User: How can a small helical binder cover exposed nonpolar side chains while also satisfying the charges beside them? That is the problem at this site on a bacterial SMc04008-like domain-containing protein.

The target sequence is: MDTDLQTQIEAAAFRRLLEHLQQHTEVQNIDLMNLAGFCRNCLAKWYRAAAAEHSQTLSEPQAREAVYGMPYEDWKRLHQK

The starting 66-residue minibinder is: KTYTKEEAKERLARVLPDYARAVQEAEDEDALADLINDLYYDYIKNGAEFNEEAKELLQELYRQFV

Predicted structure:
Amino acid sequence: MDTDLQTQIEAAAFRRLLEHLQQHTEVQNIDLMNLAGFCRNCLAKWYRAAAAEHSQTLSEPQAREAVYGMPYEDWKRLHQK
Amino acid sequence: KTYTKEEAKERLARVLPDYARAVQEAEDEDALADLINDLYYDYIKNGAEFNEEAKELLQELYRQFV
């Protein structure tokens, strides 16, 4: 598999991961952290860091919005238990 | 229990004195959430180094701020 195709597959899989987390709002960040050692905010940090490596500057709120599918403050109001 | 940012920082510094400098440097709620996330990760990896009060506080603050 060439590198460009592999990158596209990885991006599609990551997008599917984010969509899954956005559909399972009952799963709290503390549950993820206890089970896997990372939470949605960790994914946002990784997303922001990856963007910076490609010369794209995102704020932390922008990266969180990409991961949560909405502003983080809204997600907490609607779904944080 | 709901904490203000200042209450959370005061409790963290008192219960986890080794992290007091990092707590002081957390100037807003985003920085505080990041710190709590990092401390919780440390708790998962090194839980035996955290007493029961610290463990309970980290769980409470994580649920509220992260």

Model: The binder divides the work. Its Y40, Y41 and I44 in helix 3 and Q59, Y62 and R63 in helix 4 cover the patch around target I30 and M33. Its D30 and D34 form salt bridges in the basic area around target K45 and R64, though target E60 and E73 put negative charge close by. Every structure and binding effect here comes from computation rather than experiment.

User: What does the binder mutation D34W do?

Model: D34 pairs with target K45 and R64, near E60. The mutant is predicted to bind much more weakly, so the starting design remains our reference. Tryptophan lies against those same residues and hydrogen-bonds to E60, but probably cannot make up for the salt bridges. Binder I44 also loses target M33, and binder F65 its backbone hydrogen bond with target Y72.

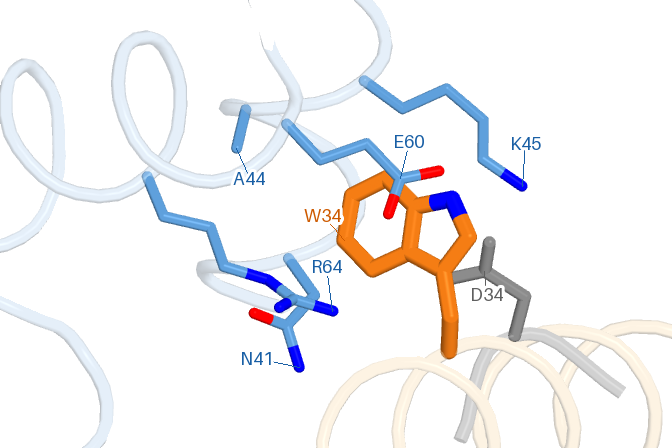
D34W is shown with the old side chain gray, the new one orange, and target residues including K45, E60 and R64 blue. Throughout, dashed lines are the polar contacts of just the one model drawn; the text follows the consensus of the predictions, so the two can differ.

User: What about D18Q/I44V/Y62M?

Model: D18 has no steady partner, I44 rests on target M33, and Y62 covers target N29, I30 and M33. The modelled interaction gets stronger, and this mutant becomes the reference. Q18 stays free, V44 only grazes target M33 and G37, and M62 keeps N29 and I30. Binder Y41 gains target C42, while F65 loses its bond to target Y72. This comparison alone cannot credit any one mutation.

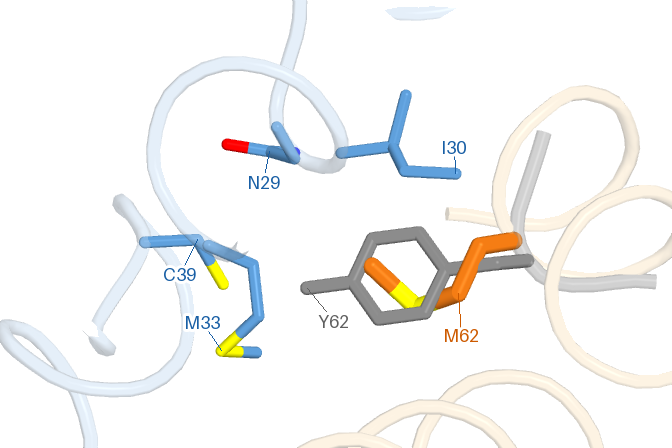
Y62M is shown beside target N29, I30, M33 and C39.

User: And M62I?

Model: M62 lies against target N29 and I30. With isoleucine, predicted binding is far weaker. Only I30 stays in contact with it, although binder F65 regains its backbone bond to target Y72. A shorter, branched side chain may be unable to follow the surface as methionine does.

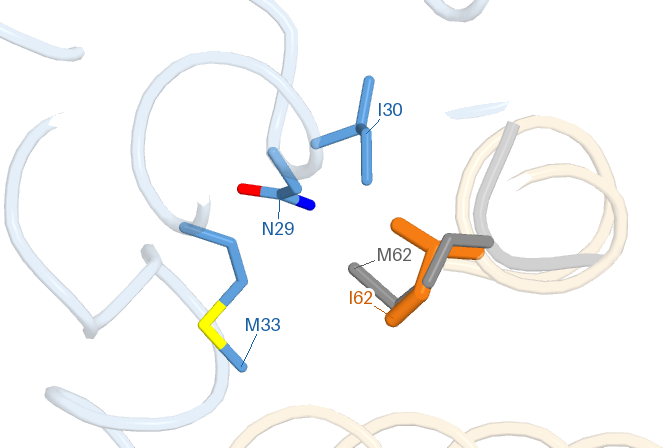
M62I appears with target N29, I30 and M33.

User: What happens with E10A?

Model: E10, in helix 1, makes no lasting contact with the target. The modelled interaction is essentially unchanged, and the mutation is not kept. Alanine finds no partner either, which probably explains the indifference.

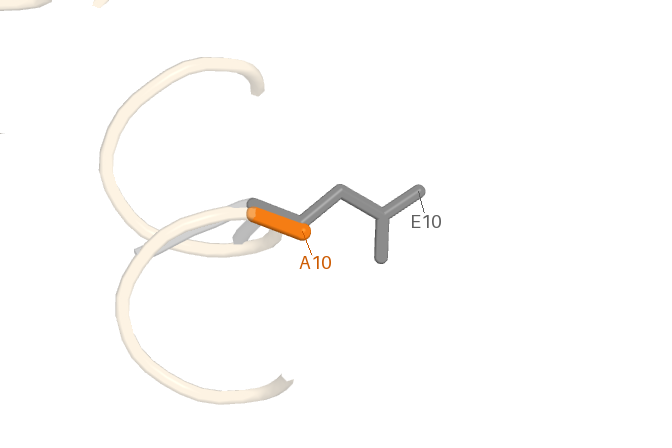
E10A is shown with no target residue near enough to draw.

User: How does R63Y fare?

Model: R63 leans on target I30. The mutant is predicted to bind more weakly. Tyrosine still meets I30, and binder N37 gains a hydrogen bond to target N41, but binder M62 comes off target N29. The ring may disturb its neighbour's fit.

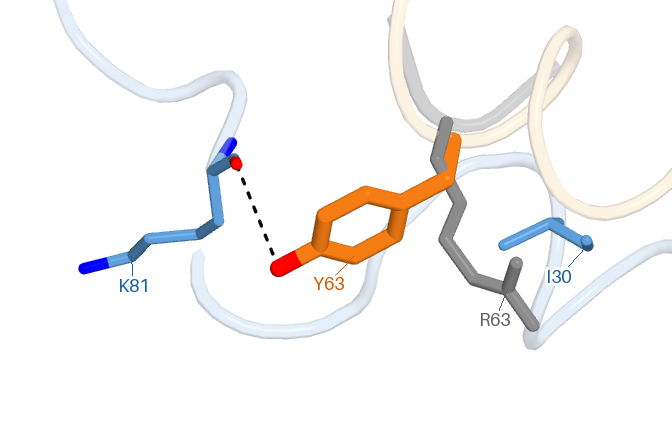
R63Y is drawn with target I30 and K81.

User: What about N37D?

Model: N37, in helix 3, lightly brushes target M33, C39, N41 and C42. The modelled interaction gets weaker. Aspartate's contacts are just as faint, with target K45 replacing C42. Placing a charge beside nonpolar groups without a firm salt bridge may cost more than it returns.

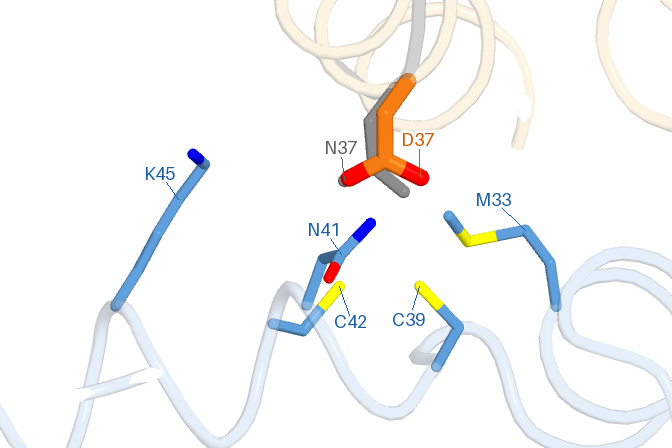
N37D sits among target M33, C39, N41, C42 and K45.

User: What if M62Y restores the original tyrosine?

Model: M62 contacts target N29 and I30. The reversion is predicted to bind more weakly, so methionine stays. Tyrosine adds target M33 and restores the bond between binder F65 and target Y72, so the contacts do not explain the loss. The comparison does isolate a preference for methionine in this background, perhaps because a flexible chain fits with less strain.

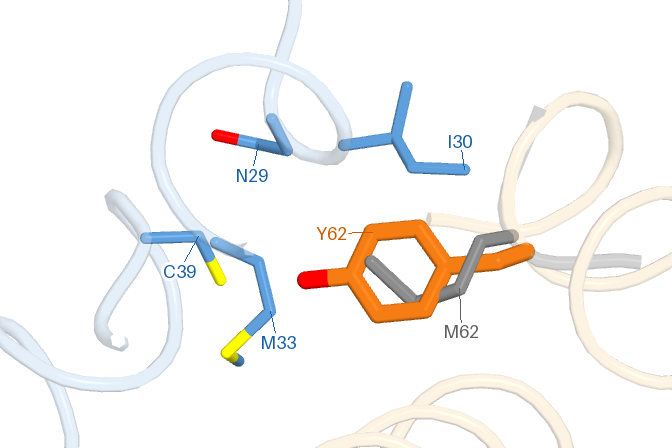
M62Y appears beside target N29, I30, M33 and C39.

User: What does D30Q/Y41I/F65H do?

Model: D30 pairs with target R64 near E73, Y41 covers target M33 and C42, and F65 skims target Y72, K76 and Q80. The modelled interaction becomes much weaker. Q30 rests on Y72, I41 keeps tyrosine's partners, and H65 makes a backbone hydrogen bond with K76. The bridge to R64 is gone, as is that between binder D34 and target K45. Lost charge pairing is a plausible cause, though no mutation is isolated.

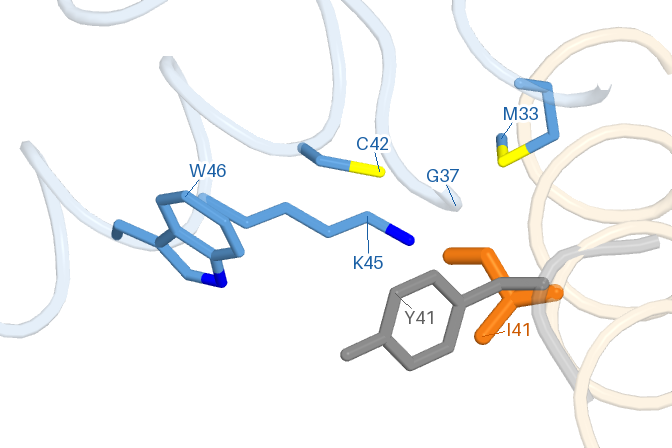
Y41I is shown with target M33, G37, C42, K45 and W46.

User: And D38Q/R63V/V66A?

Model: D38 forms a salt bridge with target K45, and R63 touches target I30. The terminal V66 rests on target N29 and has backbone hydrogen bonds with N29 and Y72. This mutant is predicted to bind far more weakly. It cannot be placed reliably on the target, so its contacts are unknown. Removing a charge while trimming packing may loosen several areas at once.

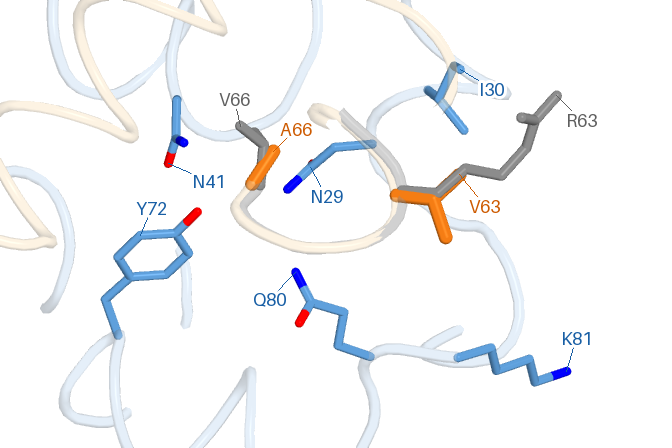
R63V and V66A are overlaid on the reference's pose, near target residues including N29, I30 and Y72.

User: What comes of Q59K?

Model: Q59 sits against target I30. The mutant is predicted to bind more tightly and becomes the reference. Lysine only grazes I30 and forms no salt bridge, so the contacts offer no clear reason for the gain.

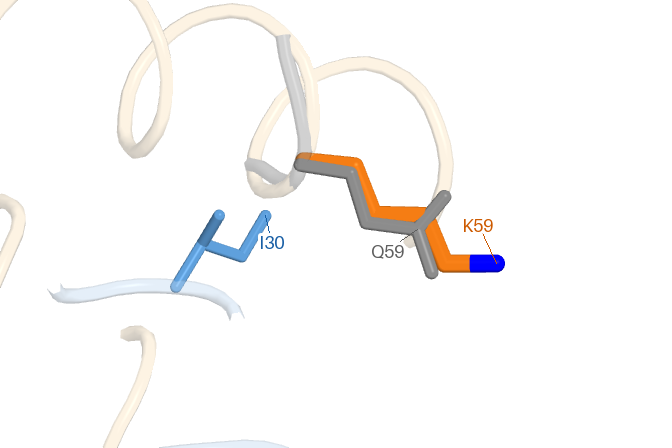
Q59K is drawn beside target I30.

User: How about D34S/M62R/F65W?

Model: In the current reference, D34 pairs with target K45 near E60, M62 covers target N29, I30 and M33, and F65 brushes target Y72, K76 and Q80. The modelled interaction gets much weaker, and no trustworthy bound arrangement emerges. Removing an acid and putting a charge on the nonpolar patch could both hurt, but neither can be separated from the larger ring at 65.

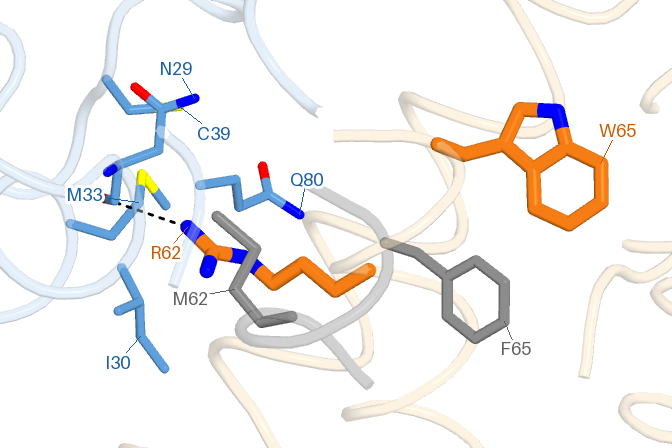
M62R and F65W appear with target N29, I30, M33, C39 and Q80.

User: What does the charge reversal E56R do?

Model: E56, in helix 4, has no steady target partner. Predicted binding stays about the same, and the reference keeps glutamate. Arginine makes no lasting contact either, so charge here seems to matter little.

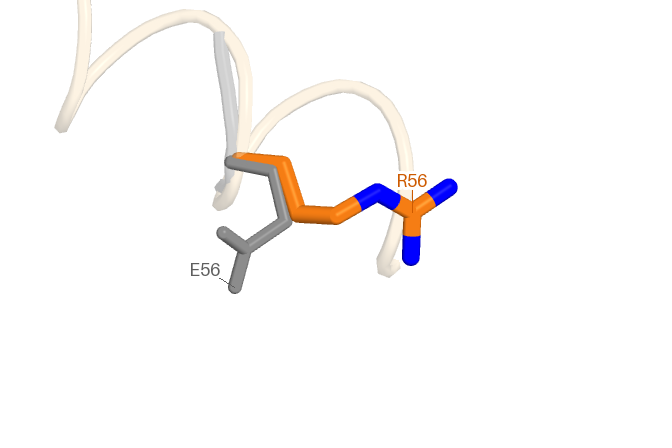
E56R is shown without target residues, as none lies close enough.

User: What about N37T/Y41W/Q64K?

Model: N37 loosely borders target M33, C39, N41, C42 and K45. Y41 lies on target M33 and C42, and Q64 has a backbone hydrogen bond with target Q80. The mutant is predicted to bind much more weakly. T37 settles against N41, W41 trades C42 for a hydrogen bond to the target G37 backbone, and K64 hardly reaches Q80. Binder K59 gains target I30, but M62 loses target M33 and binder E29 approaches target E73. The combination may shift the binder into a poorer fit.

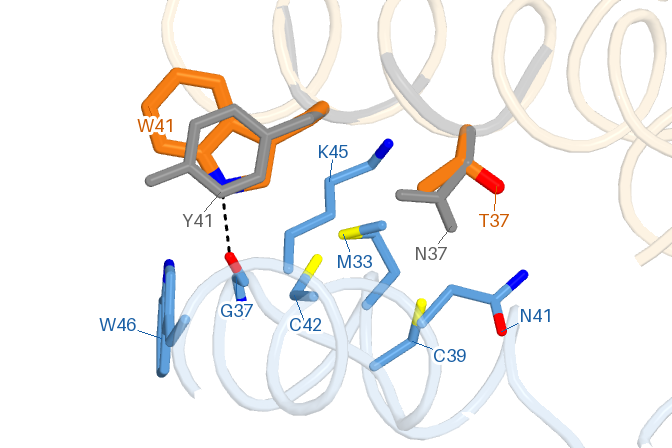
Y41W and N37T are drawn with target residues including M33, G37, N41 and C42.

User: And Q64T alone?

Model: Q64 meets target Q80 through a backbone hydrogen bond. The modelled interaction weakens. Threonine preserves that bond, but binder M62 again loses target M33 while K59 gains target I30. Threonine branches near the backbone and suits helices less well, so it may unsettle the end of helix 4.

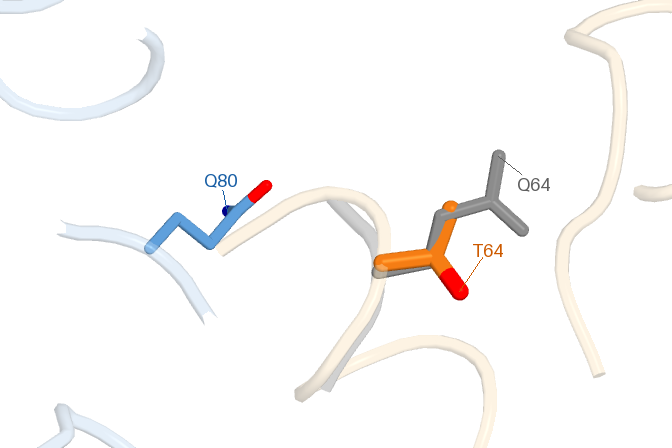
Q64T appears next to target Q80.

User: What happens with K45H on the binder?

Model: The binder's K45, in helix 3, just brushes target G37. The mutant is predicted to bind more tightly and is carried forward as the reference. Histidine lies against G37 and hydrogen-bonds to its backbone. Glycine leaves the main chain accessible, which probably suits a compact polar ring.

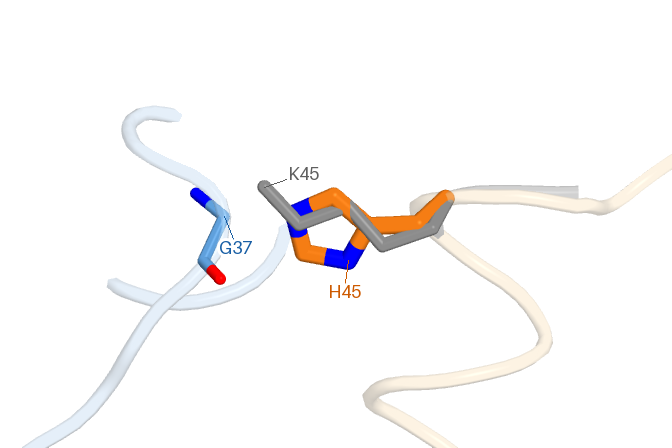
Binder K45H is shown beside target G37.

User: How does R14E/R21E/A26V fare?

Model: These residues sit in helix 1, helix 2 and a loop, respectively, and none steadily touches the target. The modelled interaction is about as strong as before, so the reference stands. The replacements also lack partners, which likely explains why such a shift in charge has so little effect.

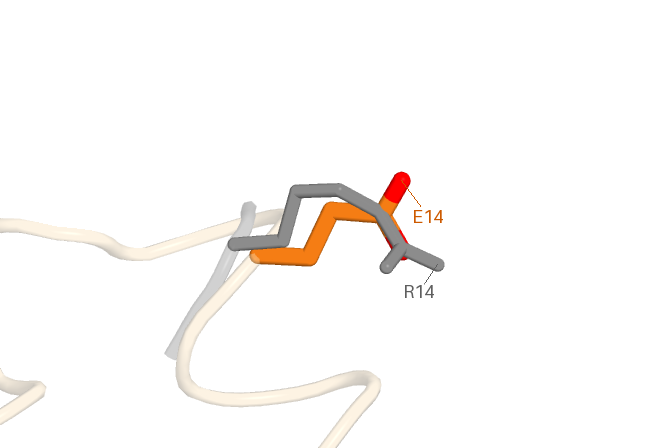
R14E is drawn with no target residue in range.

User: What about A33S?

Model: A33, in helix 3, makes glancing contact with target Y72 and K76. Predicted binding hardly changes, and alanine stays. Serine touches the same residues just as lightly. Binder N37 gains a hydrogen bond to target N41 and D34 moves clear of target E60, while V66 loses its packing against target N29. These small changes may cancel.

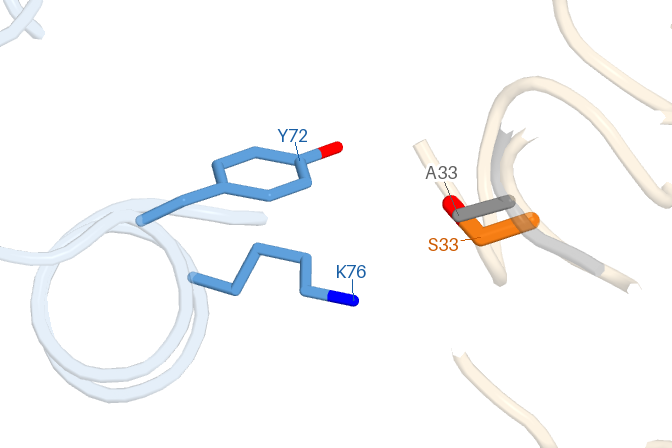
A33S appears with target Y72 and K76.

User: What does D30E/N37S/Y40W do?

Model: D30 pairs with target R64, and N37 loosely borders the area around target N41. Y40 covers target I30, M33 and N34 and hydrogen-bonds to N34. The modelled interaction gets far weaker. E30 leaves R64 and presses against the like-charged target E73, S37 only grazes N41, and W40 loses N34. Binder Y41 exchanges target M33 for K45 and a hydrogen bond to W46, while binder D34 loses its bridge to target K45. Keeping each residue's chemical class apparently does not preserve the geometry, though the blame cannot be divided.

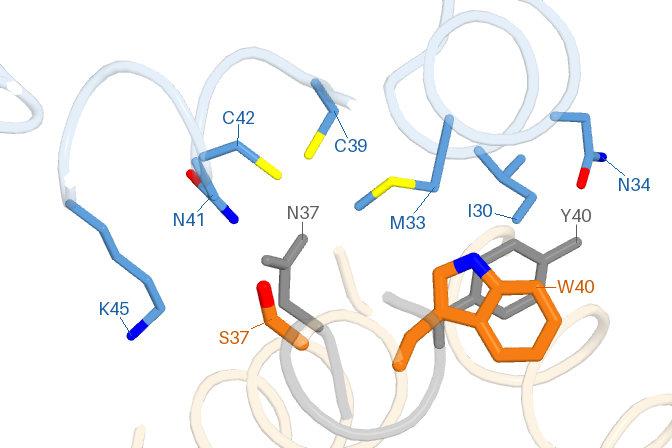
Y40W and N37S are shown with target residues including I30, M33, N34 and N41.

User: And N37V/Y40H/F65Y?

Model: N37 has its faint contacts around target N41, Y40 spans target I30, M33 and N34, and F65 now has a backbone hydrogen bond with target K76. The mutant is predicted to bind more weakly. V37 rests on N41, H40 retains only M33, and Y65 skims target Y72, K76 and Q80. Binder D30 switches from target R64 to K76 and presses on E73, while D34 leaves target K45 and E60 to approach E73. Reduced coverage and rearranged charges may both contribute.

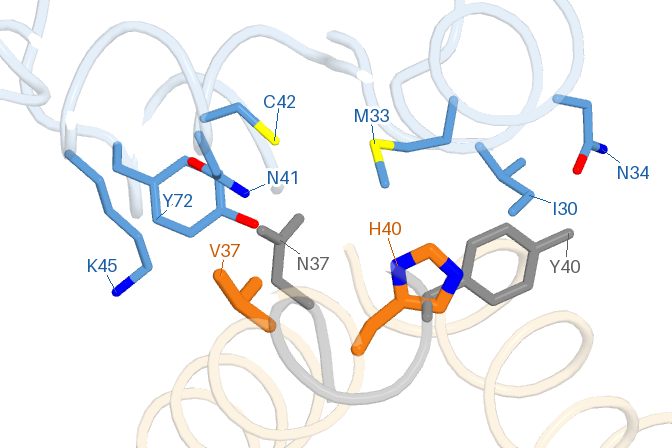
N37V and Y40H appear with target residues including I30, M33, N34 and N41.

User: Which design comes out best overall?

Model: It carries D18Q/I44V/K45H/Q59K/Y62M and is predicted to bind much more tightly than the start, with a confidently modelled interface.

Its sequence is: KTYTKEEAKERLARVLPQYARAVQEAEDEDALADLINDLYYDYVHNGAEFNEEAKELLKELMRQFV

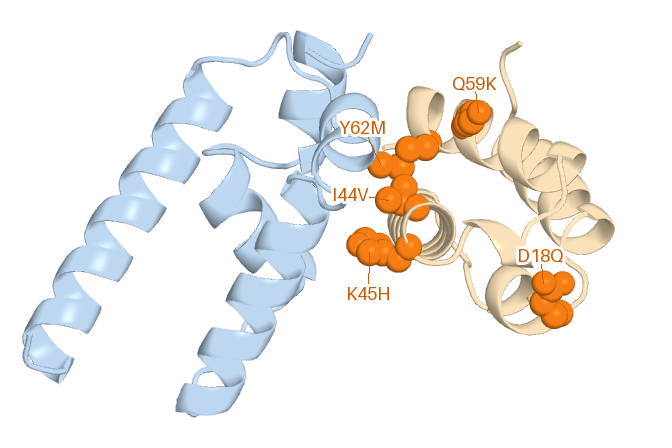
The whole final complex shows the target pale blue, the binder pale orange, and side chains that differ from the start as orange spheres.

User: What does this target want from a binder?

Model: The predictions favor short acids along helix 3, with binder D30 facing target R64, and D34 and D38 facing target K45. Every mutant replacing one of them has much weaker predicted binding, although only D34 is changed alone.

Over the patch around target I30 and M33, they favor binder Y40, Y41, V44, M62 and R63, with Y40 also bonding to target N34. The clearest preference is at binder position 62, where flexible methionine beats both tyrosine and isoleucine. Support for the tyrosines and valine comes only from combined mutations.

At the edges, they favor binder histidine at 45 against the target G37 backbone, lysine over glutamine at 59, and a Q64, F65 and V66 tail making backbone hydrogen bonds with target Q80, K76, N29 and Y72. They disfavor an acid at binder position 37, tyrosine at 63 and threonine at 64, and give little reward for changes away from the interface. Above all, they argue against trading a salt bridge or a well-fitted side chain for extra bulk.